# Nanobody variants against an OmpA family protein

The target was an OmpA family protein from Rhodocyclales.

Target sequence: MKLVQRCGIAATVLLLAACGQAPVRTTGQADAVSPVAQEEKALPPVADKPSEAQIMAQVNLDNSVFFPAGGTELDAASLKRLAALAERLKAMEEGIVTLHGYTDHLGSPSYNLAIAEQRVNAVATALRRNGIAATQIRRNAVGSERVPAACRSVQCRRLMRRVELVFGE

Starting nanobody, numbered sequentially along the chain: QLQLVETGGGLVKPGGSLRLSCVVSGFTIDDYAMAWVRQAPGKELEWVSSILGFLGASYYEDSVKGRFTISTDNAKNTLYLQMSSLKPEDTAVYYCARNLNFMVEFYYWGQGTQVTVSS

Computed backbone of the complex, before any changes:
């Protein structure tokens, strides 16, 4: 169940609890399949190493802002998207957001971690300027340590250079 | 108030061309990832192409690369799919949608437009 059509509602904060019917739910990563599908069929059974297509399929395009190689500054499009995401967070009772900073695999691991941290800090600053309290923002600079080696194309690397916002605790 | 309307489908011979259009109201397409998805008779939904206007990037499923071109006209808030070198395997209902998780999760579907490629 990889293609999900949603009517009417923009975003769902999902802790992916399984639906009542599928043995797909392997606990924990269910509907939007971000946490869906240890028991669900969010992705086909994966060999020991995920394909580039499977890596790219995990990127949440609505809840991410993207960066050029080595870039850490937010452009006007990213600031507009973050303002909208901040409004969504304000509408949540006790809303918390976690910022996951990623790079592609090019460059050293320590350089990539520094870039990821700067990206996360830029996003946190933009959220703060849009009225989000510091206590609502959690930071996780990942860098390249979780970018699978199969993500080699320009197309895949472009999607890895991002900060992804995860709503909820 | 959100509405996506696909047009431009039809019957075409193998090797032919069509241009699909999707007029969007209720949100600005350049601010979101937009996609074309298709469903052949009796088959599952298949991602075809996505365009990320805010990133200046377009992506294609392998079987359509070089034959299909996704594009937008932001002044008309319209998404296009230019299809060329059409094959019988391209026969499907084509939907436009907002792309949430790249290639796999989509919001705000249109009603679809039928493309039939046959001799």
């Amino acid at each position: 169940m990889k293609l999900v059509q949603r009517c009417g509602i923009a975003a769902t904060v999902l802790l992916l609890a399984a639906c009542g019917q599928a043995p797909v739910r392997t606990t924990g990563q269910a509907d939007a399949v971000s946490p869906v599908a240890q028991e669900e069929k969010a992705l086909p059974p994966v060999a020991d190493k995920p394909s580039e297509a499977q890596i790219m399929a995990q990127v949440n395009l609505d809840n991410s802002v993207f960066f050029p190689a080595g870039g850490t500054e937010l452009d006007a499009a990213s600031l507009k998207r973050l303002a909208a995401l901040a409004e969504r967070l304000k509408a949540m009772e006790e809303g918390i957001v976690t910022l996951h900073g990623y790079t592609d695999h090019l460059g050293s691991p320590s350089y990539n971690l520094a870039i990821a941290e700067q990206r996360v800090n830029a996003v946190a600053t933009a959220l703060r300027r849009n009225g989000i309290a510091a206590t609502q923002i959690r930071r996780n600079a990942v860098g390249s340590e979780r970018v699978p080696a199969a993500c080699r194309s320009v197309q895949c690397r472009r999607l890895m250079r991002r900060v992804e916002l995860v709503f909820g605790e | 108030q959100l509405q996506l309307v696909e047009t431009g489908g039809g019957l075409v011979k193998p090797g032919g061309s069509l241009r699909l259009s999707c007029v969007v109201s209720g949100f600005t397409i350049d601010d979101y990832a937009m996609a074309w998805v298709r469903q052949a008779p009796g088959k599952e939904l298949e991602w075809v192409s996505s365009i990320l206007g805010f990133l200046g990037a377009s992506y294609y499923e392998d079987s359509v690369k070089g034959r299909f071109t996704i594009s937008t006209d932001n002044a008309k808030n319209t998404l296009y799919l230019q299809m060329s070198s059409l094959k019988p395997e391209d026969t499907a209902v084509y939907y436009c949608a907002r792309n949430l998780n790249f290639m796999v999760e989509f919001y705000y579907w249109g009603q679809g437009t039928q493309v039939t490629v046959s001799s």

All structures and binding effects were predicted by computation, and none was measured experimentally.

## 1. V104I

For V104I, the predicted effect on binding was neutral relative to the starting design, which remained the reference, meaning the best design so far. In CDR3, both Val104 and Ile104 rested against Ala57 in a target helix. The pose shifted, but the extra methyl group brought no evident benefit.

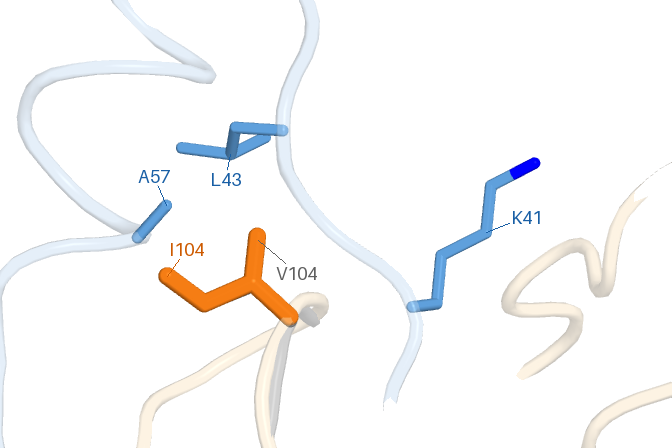
V104I near target Lys41, Leu43 and Ala57, with the old side chain in gray overlaid on the new pose, the new one in orange and target residues in blue. In every panel, a dashed line is a polar contact in that particular model; a bond that most other predictions lack is treated as absent in the text.

## 2. F102P

The binder bearing F102P was predicted to engage the target far less tightly than the reference. Phe102 in CDR3 had contacted target Met56, Leu61 and Leu159 and formed a backbone hydrogen bond with target Val59. The variant could not be placed reliably. Proline lacks an amide hydrogen and has little reach, so it probably compromised both kinds of interaction.

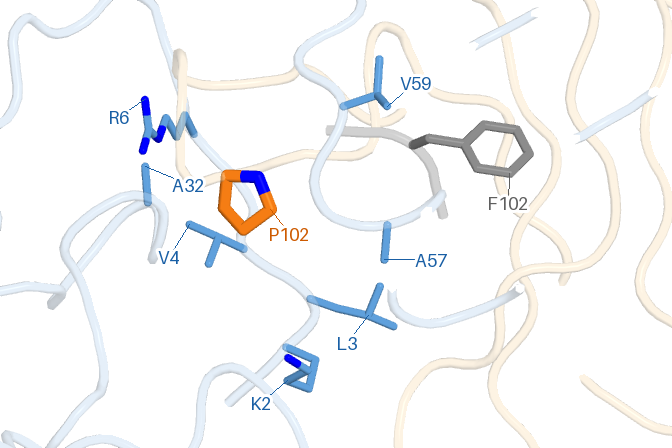
F102P overlaid on the reference pose, with target residues including Ala57 and Val59.

## 3. N99L

Once N99L was made, the modelled interaction was severely undermined. Asn99 in CDR3 had lain against target Leu61, and no dependable pose emerged with leucine. A hydrophobic neighbor thus did not guarantee that a hydrophobic replacement would fit.

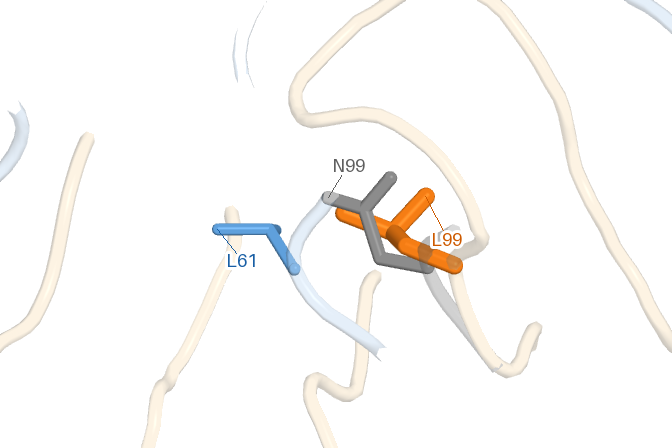
N99L overlaid on the reference pose beside target Leu61.

## 4. F102R

For F102R, the computed verdict was strongly unfavorable. The variant had no well-defined binding mode. Arginine would bring a charge to the nonpolar patch of target Met56, Leu61 and Leu159 that binder Phe102 had covered, and burying that charge was probably costly.

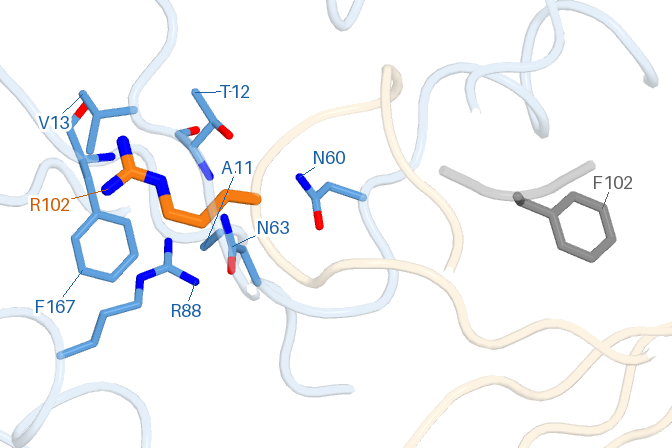
F102R overlaid on the reference pose, with target residues including Asn60, Asn63 and Phe167.

## 5. D31Y/Y59G

The D31Y/Y59G variant was predicted to bind much more weakly than the reference. Asp31 in CDR1 had formed a salt bridge with target Lys80 and a backbone hydrogen bond to target Arg81. Tyr59 in CDR2 had contacted target Met56 and Gln155, hydrogen bonding to the latter's backbone. The variant's pose was uncertain, and losing the charge, the ring or both could have been responsible.

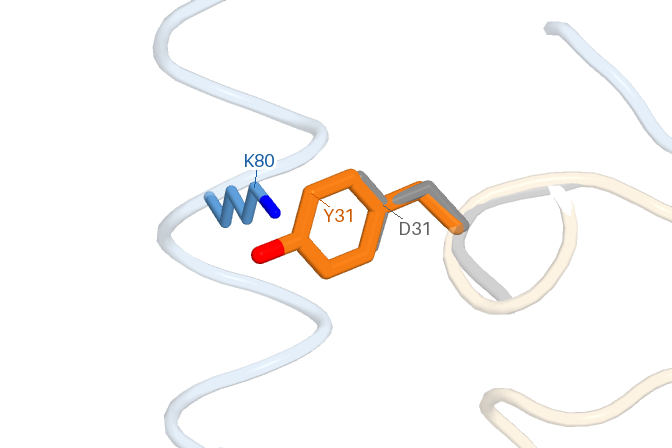
D31Y overlaid on the reference pose beside target Lys80.

## 6. L52W/Y107W

With L52W/Y107W in place, the predicted interaction was greatly weakened. Leu52 in CDR2 had touched target Leu61, whereas Tyr107 in CDR3 had no consistent partner. No reliable complex was obtained. Crowding of target Leu61 by tryptophan was plausible, but the mutations were not separated.

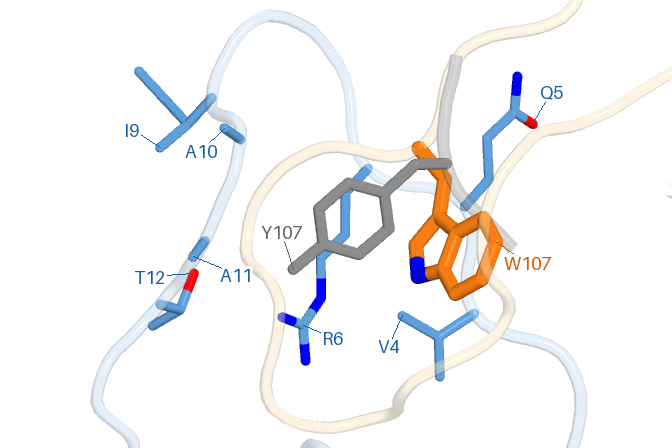
Y107W overlaid on the reference pose, with target residues including Val4, Arg6 and Ala10.

## 7. L100V

For L100V, the predicted effect on binding was favorable, and this variant became the reference. Like leucine, Val100 in CDR3 formed a backbone hydrogen bond with target Leu61 and lay against target Asp62. These unchanged contacts did not explain the gain. The pose shifted, and the β-branched valine may have better supported an extended backbone.

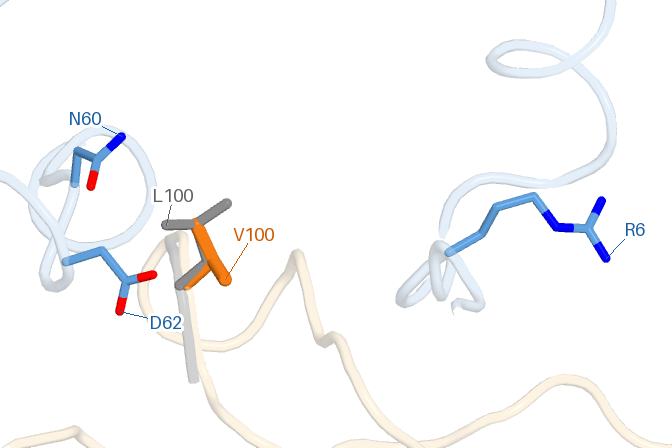
L100V with target Arg6, Asn60 and Asp62.

## 8. F102L

The binder bearing F102L was predicted to engage the target about as tightly as the reference, which was retained. Leu102 kept the contacts with target Met56 and Leu61 but lost those with Leu159 and Val59. In the shifted pose, binder Asn101 gained hydrogen bonds to the target backbone at Ala57 and Val59, possibly compensating.

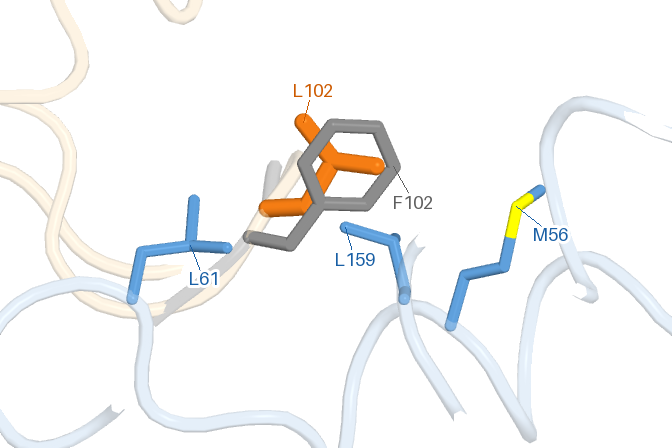
F102L with target Met56, Leu61 and Leu159, the reference overlaid on the new pose.

## 9. A57P/N99G

Once A57P/N99G was introduced, the computed interaction deteriorated sharply. Binder Ala57 in CDR2 had contacted target Arg158, and binder Asn99 had contacted target Leu61. The variant could not be positioned with confidence. Proline restricts a backbone and glycine loosens it, so either loop may have lost its shape.

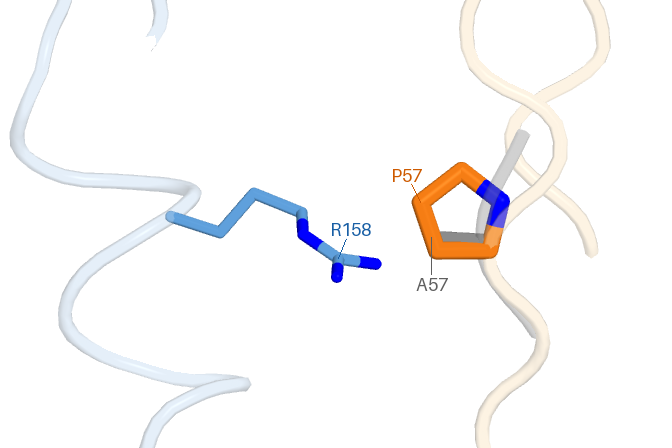
A57P overlaid on the reference pose beside target Arg158.

## 10. Y32R

For Y32R, the predicted verdict was unfavorable. Tyr32 in CDR1 had only grazed target Asp62 and Arg81, and in the shifted pose Arg32 kept just the faint contact with Arg81. Like charges may have contributed, although the ring could also have had a structural role in the binder.

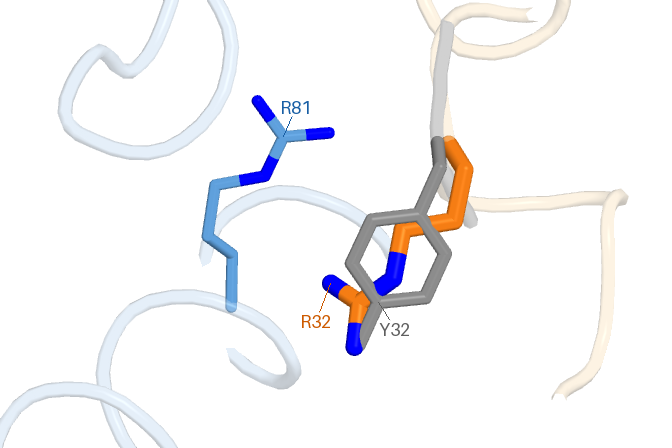
Y32R beside target Arg81, the reference overlaid on the new pose.

## 11. E105N/Y107D

The E105N/Y107D variant roughly matched the reference in predicted binding and was not carried forward. In CDR3, Glu105 had rested on target Val4, which Tyr107 had brushed. After the pose shifted, binder Asn105 lightly touched target Glu40, and binder Asp107 lay near the like-charged target Asp62. The salt bridge from binder Arg98 to Asp62 disappeared, with no evident net cost.

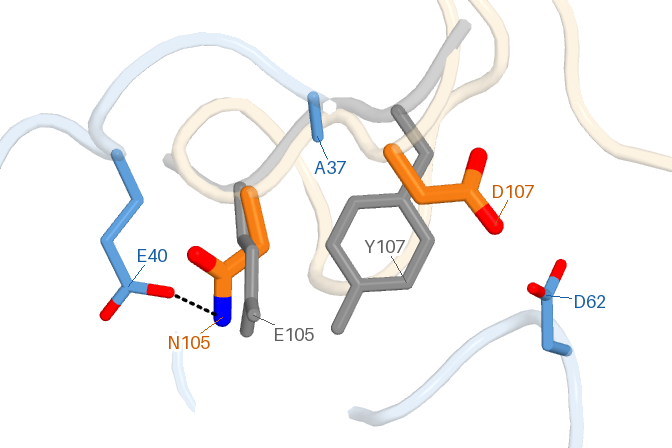
E105N/Y107D with target Ala37, Glu40 and Asp62, the reference overlaid on the new pose.

## 12. A33G/Y107H

Once A33G/Y107H was made, the modelled interaction was strengthened, and both mutations joined L100V in the reference. Gly33 in CDR1 kept only a trace of alanine's contact with target Leu61, and His107 had no stable partner. As the pose shifted, binder Ser58 gained a backbone hydrogen bond to target Gln155, and binder Asn101 met and hydrogen bonded to target Asn60, while binder Phe54 left target Arg81. The benefit may have come from this repositioning and could not be assigned to either mutation.

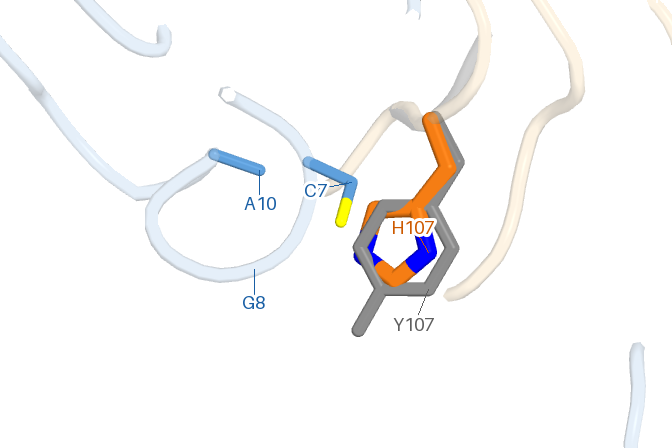
Y107H with target Cys7, Gly8 and Ala10, the previous reference overlaid on the new pose.

## 13. Y59I/F102M

For Y59I/F102M, the computed effect was strongly unfavorable. Binder Ile59 contacted target Met56 and Gln155 but lacked tyrosine's hydrogen bond. Binder Met102 kept the backbone bond to target Val59 and touched target Met56, Ala57 and Leu61. Neither reached target Leu159, as both aromatic residues had, and binder Ser58 lost its bond to Gln155. New contacts from binder Gly56 to target Arg158 and binder Met103 to target Met56 apparently did not offset these losses.

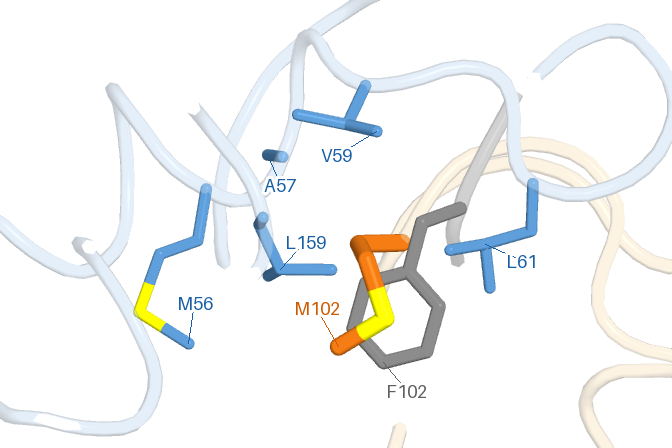
F102M with target Met56, Ala57, Val59, Leu61 and Leu159.

## 14. Y59G/R98Y

The binder bearing Y59G/R98Y was predicted to hold the target far less tightly than the reference. The mutations removed the Tyr59 ring from target Gln155 and Leu159 and eliminated the salt bridge between Arg98 in CDR3 and target Asp62. No trustworthy pose remained, and the individual contributions were unresolved.

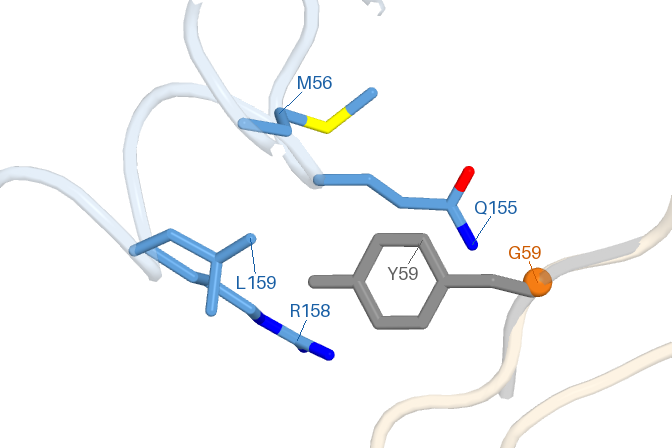
Y59G overlaid on the reference pose with target Met56, Gln155, Arg158 and Leu159.

## 15. N101R

With N101R in place, the predicted interaction was strengthened, and the variant became the reference. Asn101 in CDR3 had hydrogen bonded to target Asn60. Arg101 still lay against Asn60 but bonded instead to the backbone of target Gln58. Its length and guanidinium donors probably suited that carbonyl in the shifted pose.

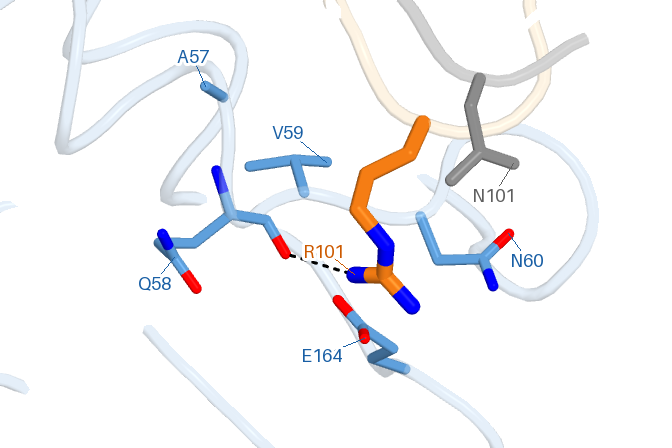
N101R with target Ala57, Gln58, Val59, Asn60 and Glu164.

## 16. F102L/H107D

For F102L/H107D, the predicted verdict was neutral, leaving the reference unchanged. Of the target partners of binder Phe102, leucine kept only Met56. Binder His107 had contacted target Ala10, whereas Asp107 approached target Asp62, which lost its contacts with binder Arg98 and Val100. Target Arg158 exchanged contact with binder Ala57 for a hydrogen bond to binder Gly56. Binder Arg101 and Met103 gained contacts with target Leu43 and Met56, respectively, perhaps balancing the losses.

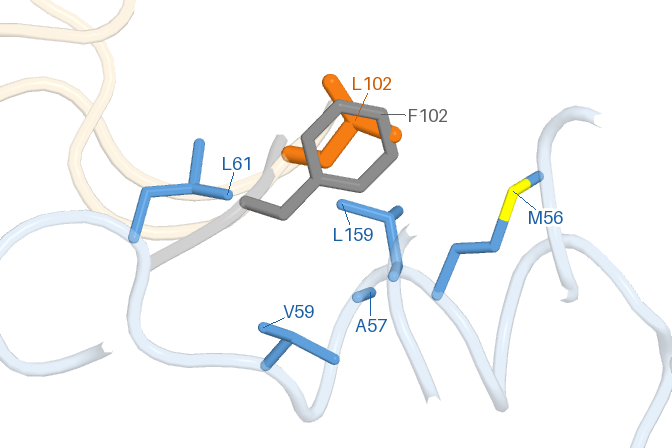
F102L with target Met56, Ala57, Val59, Leu61 and Leu159.

## 17. Y32G

The Y32G variant was predicted to engage the target less tightly than the reference. Binder Tyr32 had skimmed target Asp62 and Arg81, and glycine skimmed only Asp62. The pose shifted, separating binder Asp31 from target Lys80 and breaking the bond from binder Ser58 to target Gln155. Together with Y32R, this suggested that tyrosine helped position its neighbors.

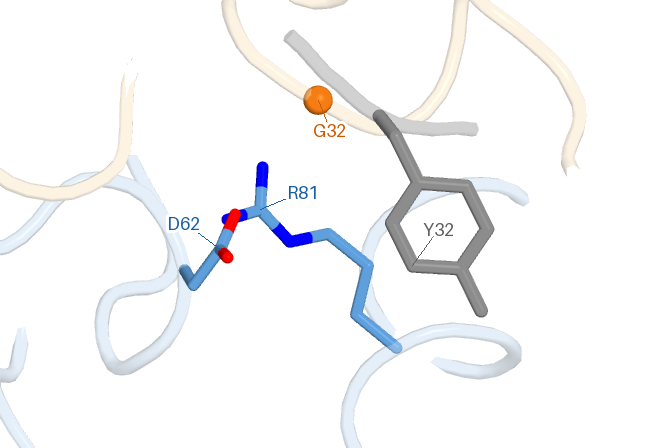
Y32G with target Asp62 and Arg81.

## 18. R98L

Once R98L was made, the modelled interaction was severely undermined. The salt bridge from binder Arg98 to target Asp62 gave way to a marginal contact, and the pose shifted. Because both Asp107 variants had lost this bridge without a net penalty, arginine probably did more than pair charges, perhaps also supporting the CDR3 conformation.

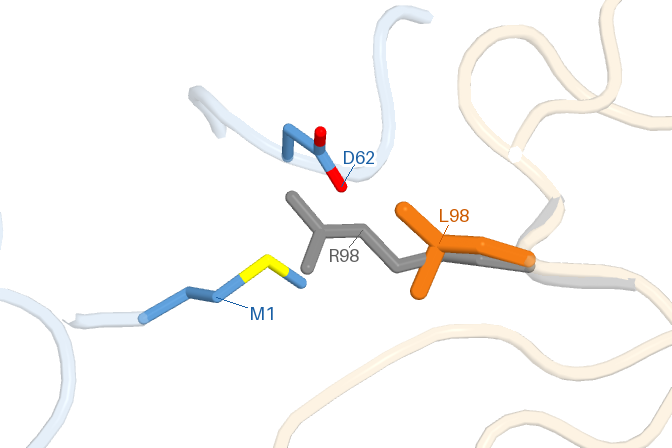
R98L with target Met1 and Asp62, the reference overlaid on the new pose.

## Final design and target preferences

The best design carried A33G/L100V/N101R/Y107H and was predicted to bind far better than the starting nanobody.

Final sequence: QLQLVETGGGLVKPGGSLRLSCVVSGFTIDDYGMAWVRQAPGKELEWVSSILGFLGASYYEDSVKGRFTISTDNAKNTLYLQMSSLKPEDTAVYYCARNVRFMVEFHYWGQGTQVTVSS

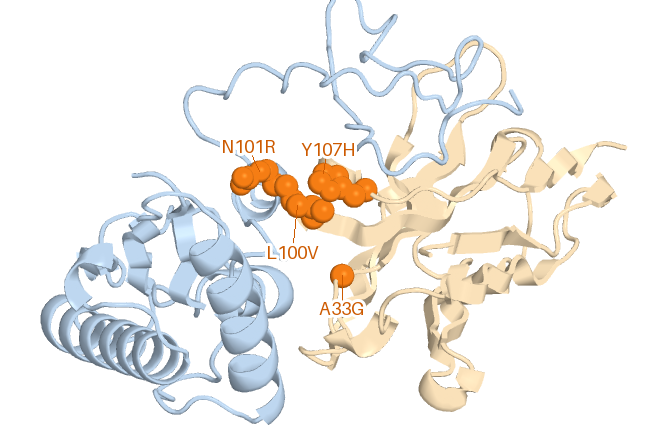
The final complex, with the target in pale blue, the binder in pale orange and side chains differing from the start as orange spheres.

The predictions favored hydrophobic coverage of target Met56, Leu61 and Leu159. Binder Phe102 reached all three, with leucine a tolerated substitute, while binder Leu52 and Asn99 also met Leu61. In CDR2, Phe54 and Leu55 covered target Phe66, and Tyr59 combined ring packing with a hydrogen bond to target Gln155. Every variant lacking Tyr59 fared much worse, although each carried a second mutation.

Around this patch, the predictions favored binder Arg98 opposite target Asp62, a compact valine at 100, a long hydrogen bond donor at 101 and tyrosine at 32. Binder Asp31 supplied an acidic partner for target Lys80. Binder positions 104, 105 and 107 accepted some substitutions, and Gly33 and His107 were supported only as a pair.

The predictions argued against proline or arginine at binder position 102, leucine at 98 or 99, and arginine or glycine at 32. Tyrosine at 31, tryptophan at 52 or 107, proline at 57, tyrosine at 98 and glycine at 99 were also suspect, but appeared only in double mutants.